Side-chain preferences of a minibinder against precorrin-2 C(20)-methyltransferase

A tyrosine in a loop near the target's C-terminus was the landmark of this site, met by two binder helices and the loop between them. The target was precorrin-2 C(20)-methyltransferase from Bacillota, and the design was a 79-residue minibinder. All structures and effects on binding were computed predictions, not measurements.

Target sequence: MRGTFYGIGVGPGDPELLTVKAIKAIEAADVLIAPKTEKKDGSVALEIARPYLKKDIEIVYQVFPMVKDFADDTGAWEKNKAEILALLNAGRNVAFLTLGDPMFYSTYIYVFRLLEHEDVDIVTIPGVPAFAAIGSKVGRPIVEGNDVLAIIPGTANQERLEEVMAVASSAVIMKVYHNSAEIIDLLKRNNMAKDAVLVSRVGLDGERIIHDLETHENEKLNYLSTILARRN

Starting design: MKFRDLSPEEQAKVVIDLLESGNNPELLEQFLEYAKDGDVDGIVVAYLESKGINVDEIPDEMIANKALEYEIEMARRLQ

Backbone model:
Amino acid sequence: MRGTFYGIGVGPGDPELLTVKAIKAIEAADVLIAPKTEKKDGSVALEIARPYLKKDIEIVYQVFPMVKDFADDTGAWEKNKAEILALLNAGRNVAFLTLGDPMFYSTYIYVFRLLEHEDVDIVTIPGVPAFAAIGSKVGRPIVEGNDVLAIIPGTANQERLEEVMAVASSAVIMKVYHNSAEIIDLLKRNNMAKDAVLVSRVGLDGERIIHDLETHENEKLNYLSTILARRN
Amino acid sequence: MKFRDLSPEEQAKVVIDLLESGNNPELLEQFLEYAKDGDVDGIVVAYLESKGINVDEIPDEMIANKALEYEIEMARRLQ
């Protein structure tokens, strides 16, 4: 009997934010897929899930090319696909762990697309995305009533950012790293800066919360930064 | 012991030892600036950008994974 492929969101950092369904799928897995590293220990998602792993769980390491390598198809993703299919055809349940939620700006989306038209059973399990954990942690509603929420990378071009802020009254702005001054100015111009909060590395080591963004617009920020903002 | 718990001098030694395989002194100043805050994600991003890689399109998890790999390797070099 063929195994099941599980795409599992483990949440943004806190192991207690794993869902019961994620934990059950991890317990059912025969094999975990993890990124290949020299010492086999460079997976944040694996570290988050570690309290729930079987002691001697088998891990298959695969090369996950960076964004440029995705476009330069050296066959890594096709090799990854073939290896996953072989495990499934041998009757093994395979888990692919994903930081946050597997359908939200993730590498899992690439794996899902490679497998979705194959004759395999795929179960995708949601996880808490970082912005949801941030809202809960700082005690701030993300969106309510008839308000419209936009979720956008801060690296989008300026015209795109302006268009989005014209129609959305609430925003989740991700990747606020190189252009924090420009993003903060955008928020001011749209009456969204007063109550904005930035959180870096939510649920992970090095977590930082910034409530007064204007005093930090010239500061180097951690790459894993997200702003929650609402129009007043 | 984590990288950010080290003294600035210890952090500099770890970063120098790591970079000697790459031999790129211009990156050392950037790395040391990030190291002062324990920002290993910043070290990863600075390295990738030095190779001409546009990090804007890389999923956050891949940056975080590489940063964890660096943090573990840096901890090993302190033994």

Target residues, such as that tyrosine, target Y223, are labelled as the target's throughout; all others belong to the binder.

The first mutant combined E49P, V55K and A64R. E49 in helix 3 hydrogen-bonded to target H178, the loop backbone at V55 bonded to target Y223, and A64 in helix 4 grazed target V44 and L224. There was reason to expect much weaker binding than with the starting design. No reliable pose emerged; proline may have distorted the helix, though either new charge could also have interfered.

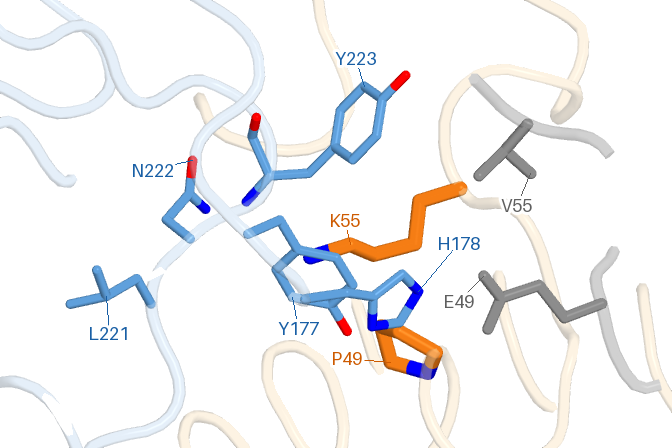
V55K and E49P with target H178 and Y223, showing old side chains in gray, new ones in orange and target residues in blue. Throughout, dashed lines are the polar contacts of just the one model drawn; the discussion ignores those that don't recur across predictions.

E61I replaced a helix 4 glutamate that lay against target T98 and L99 and hydrogen-bonded to the latter's backbone. Predicted binding went down sharply. The binder could not be placed with confidence, probably because isoleucine's side chain cannot supply that bond.

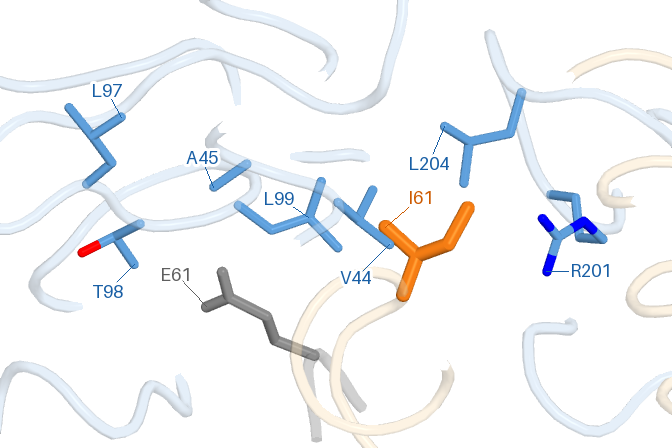
E61I with target L97, T98 and L99.

D56T, E57I and N65Q were evaluated together. Loop residues D56 and E57 touched target T155 and V67, respectively, while N65 in helix 4 bonded to the backbone of target V44. This binder was predicted to bind far more weakly than the running best. Its placement was uncertain; the lost charges or the longer amide could have been responsible.

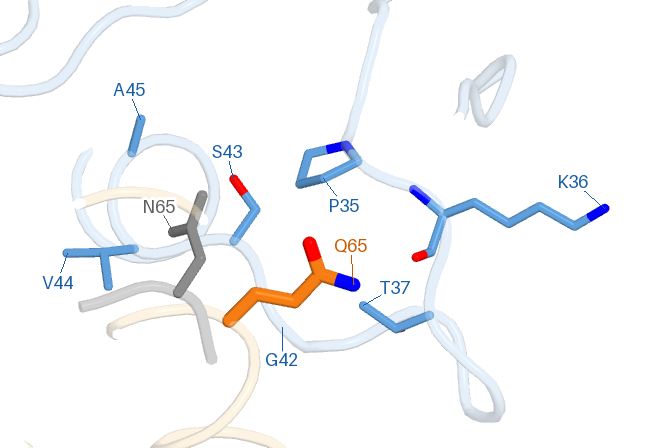
N65Q with target G42, S43 and V44.

V45I, D56Q and E69H altered contacts from helix 3, the loop and helix 4 to target Y223, T155 and T37, respectively. There was reason to expect a large loss of binding. Without a dependable pose, no single edit could be blamed.

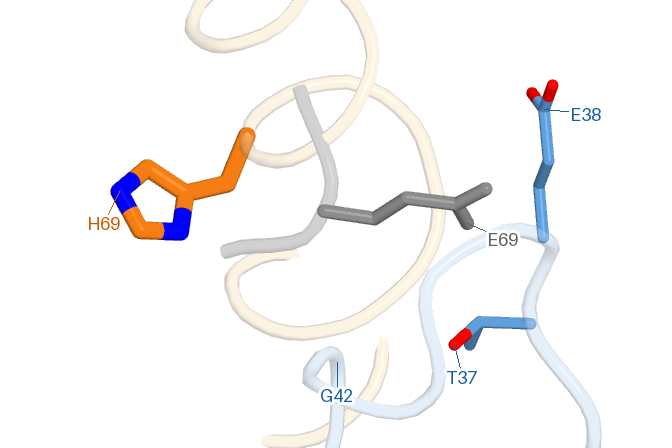
E69H with target T37, E38 and G42.

The next mutant carried V45A, I58S and L68I. V45 rested on target Y223, loop residue I58 on target M66 and V67, and L68 in helix 4 on target G42 and V44. Modelled binding fell steeply. No convincing complex formed, plausibly because shrinking two hydrophobic side chains removed useful packing.

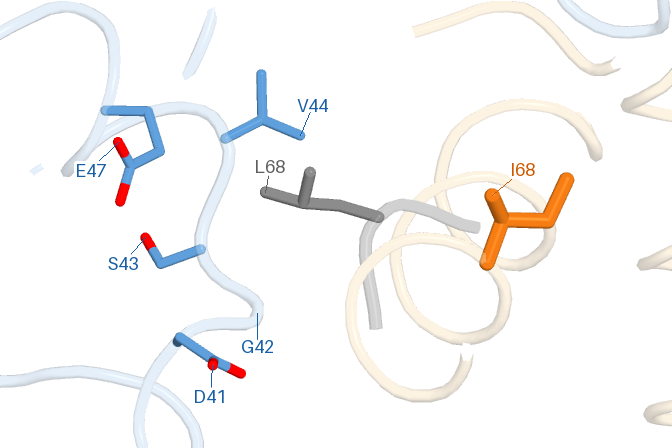
L68I with target G42, S43 and V44.

M62P was evaluated alone, at a helix 4 methionine nestled among target F64, M66, F70 and T107. Computed binding was far weaker than for the running best. The pose was unresolved, but proline probably both vacated this largely hydrophobic patch and constrained the backbone.

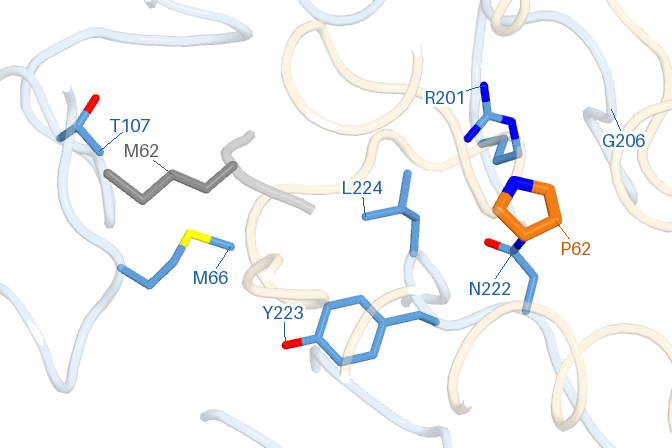
M62P with target M66, T107 and Y223.

V14I enlarged a helix 1 residue that had no persistent contact with the target. There was reason to expect stronger binding, and this mutant became the running best. I14 also made no lasting contact, yet E61 gained hydrogen bonds to target T98 and T107, and M62 reached target K36. Altered packing within the binder may have seated helix 4 better.

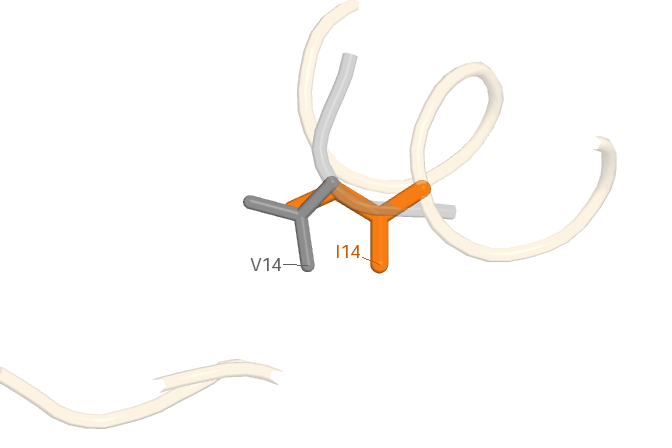
V14I, with no target residue near enough to be drawn.

D39Y and I63F changed a loop aspartate bonded to target N222 and a helix 4 isoleucine lying against target Y223. Predicted binding dropped a long way. No trustworthy pose remained, perhaps because the bond was lost or the rings crowded that target loop.

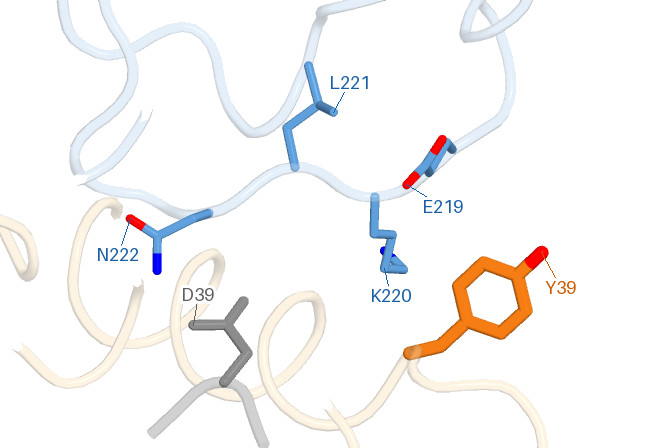
D39Y with target K220, L221 and N222.

K66Y was evaluated at a helix 4 lysine that touched target T37. This binder was modelled as binding more weakly than the running best. Tyrosine kept the contact, and new bonds formed elsewhere to target K220 and K40. However, I53 left target V67, and the bonds from D56 to target K175 and from E61 to target T107 disappeared, losses that may have outweighed the gains.

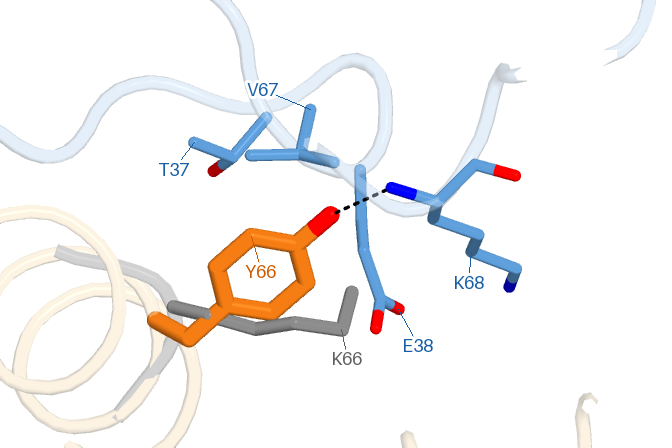
K66Y with target T37, E38 and V67.

E61F and E69N replaced two glutamates, the first bonded to target T98, L99 and T107, the second to target T37 and E38. Much weaker binding was to be expected. The binder found no secure position, consistent with the earlier suggestion that a hydrophobic side chain could not stand in for E61, although E69N may have contributed.

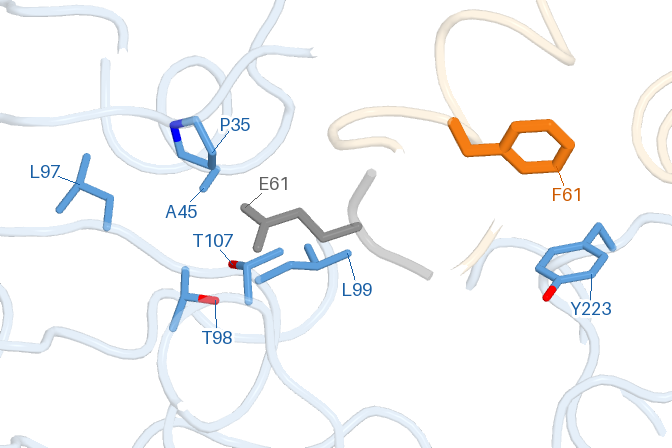
E61F with target T98, L99 and T107.

D60P and Y70F both lay in helix 4. D60 formed a salt bridge with target K175 and touched target L224, whereas Y70 had no regular partner. Predicted binding went up, and both edits joined V14I in the running best. P60 still touched target K175, while E49 lost its bond to target H178, so the contacts did not explain the gain. Proline often suits the start of a helix and may have stiffened this one, but neither edit was tested alone.

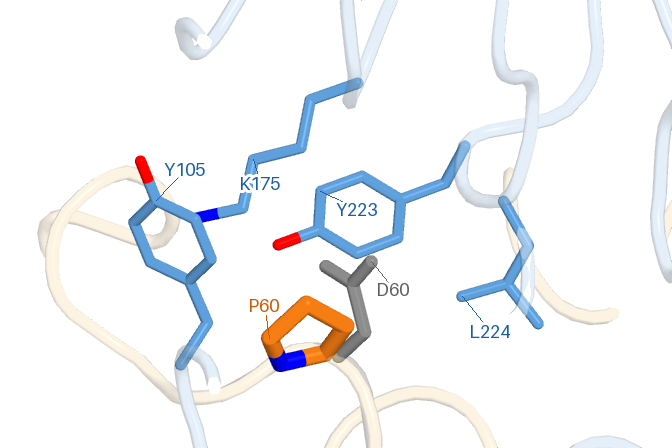
D60P with target K175, Y223 and L224.

Y34W and E61I were evaluated as a pair. Y34 in helix 2 leaned on target K220, and E61 retained its bonds to target T98, L99 and T107. Computed binding was far below that of the running best. The placement was again doubtful, and since E61I had done the same alone, little could be inferred about tryptophan.

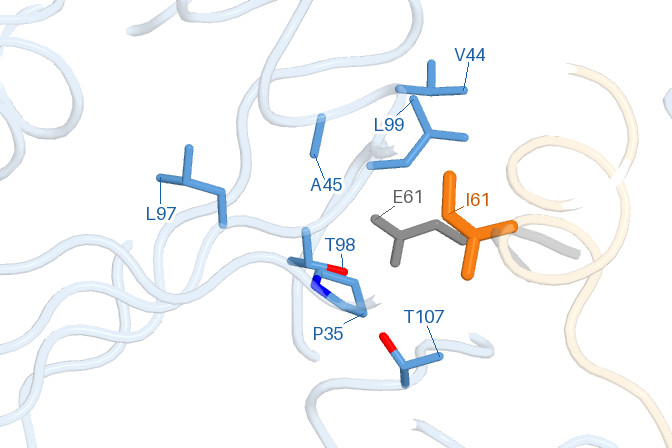
E61I with target T98, L99 and T107.

I63V and A64G trimmed neighbours in helix 4, one resting on target Y223 and the other just brushing target V44 and L224. There was reason to expect greatly weakened binding. No clear pose was obtained; reduced packing and glycine's tendency to loosen helices were both plausible causes.

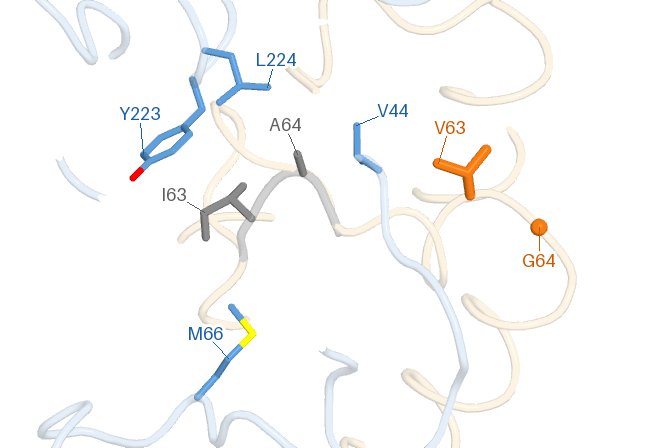
I63V and A64G with target V44, Y223 and L224.

A64M, K66Y and R76E all lay along helix 4. A64 scarcely reached target V44 and L224, K66 touched target T37 and M66, and R76 made no sustained contact. Modelled binding rose, and all three edits entered the running best. M64 packed against target V44, L99 and L224, Y66 added target K39 to the lysine's contacts, and E76 formed a salt bridge with target K40. Elsewhere, E49 regained its bond to target H178, while D41 and L48 lost some packing. Because K66Y alone had been unfavorable in an earlier background, filling a hydrophobic gap and pairing charges seemed the likelier explanations, though neither was isolated.

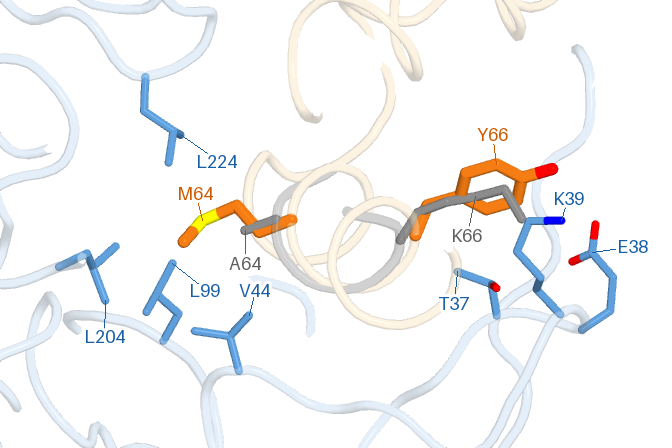
K66Y and A64M with target T37, K39, V44, L99 and L224.

P59V, M64F and N65L were evaluated together. Loop residue P59 sat against target F70, S106, T107 and Y110, M64 occupied its hydrophobic patch, and N65 bonded to the backbone of target P35 and V44. This binder was predicted to bind far more weakly than the running best. With no credible pose, a looser loop, an ill-fitting ring and lost hydrogen bonds all remained possible reasons.

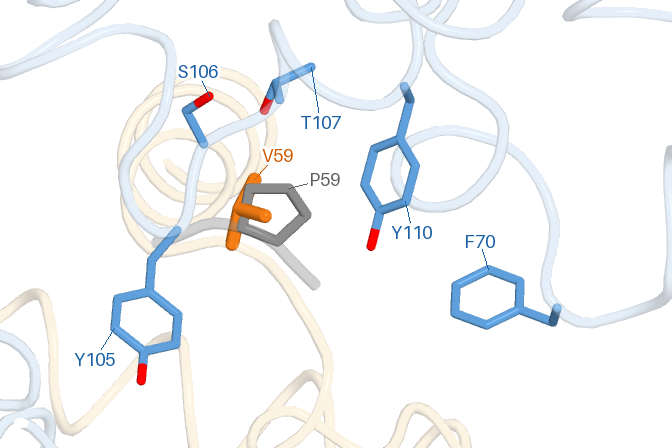
P59V with target F70, S106, T107 and Y110.

The best design overall carried V14I, D60P, A64M, K66Y, Y70F and R76E. Its interface was modelled with confidence, and its predicted binding was far stronger than at the start.

Final design: MKFRDLSPEEQAKIVIDLLESGNNPELLEQFLEYAKDGDVDGIVVAYLESKGINVDEIPPEMIMNYALEFEIEMAERLQ

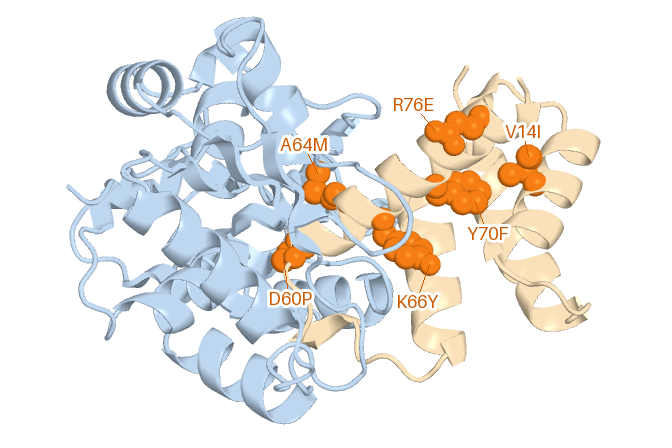
The final complex, with the target in pale blue, the binder in pale orange and side chains differing from the start as orange spheres.

Taken together, the predictions favored an interface carried by helix 4 and its preceding loop. The clearest preferences were for glutamate at 61, bonding to target T98, L99 and T107, and methionine at 62, among target F64, M66 and F70. Combined edits suggested, less firmly, prolines at 59 and 60, aliphatic residues at 45 and 63 against target Y223, and a flexible hydrophobic side chain at 64. They also supported keeping N65 and E69 to bond with the target's backbone, and placing an acid at 76 near target K40. Away from the interface, isoleucine was preferred to valine at 14. The predictions argued against hydrophobic replacements at 61, proline at 62 and tyrosine at 66 on its own, and more tentatively against arginine, glycine or phenylalanine at 64.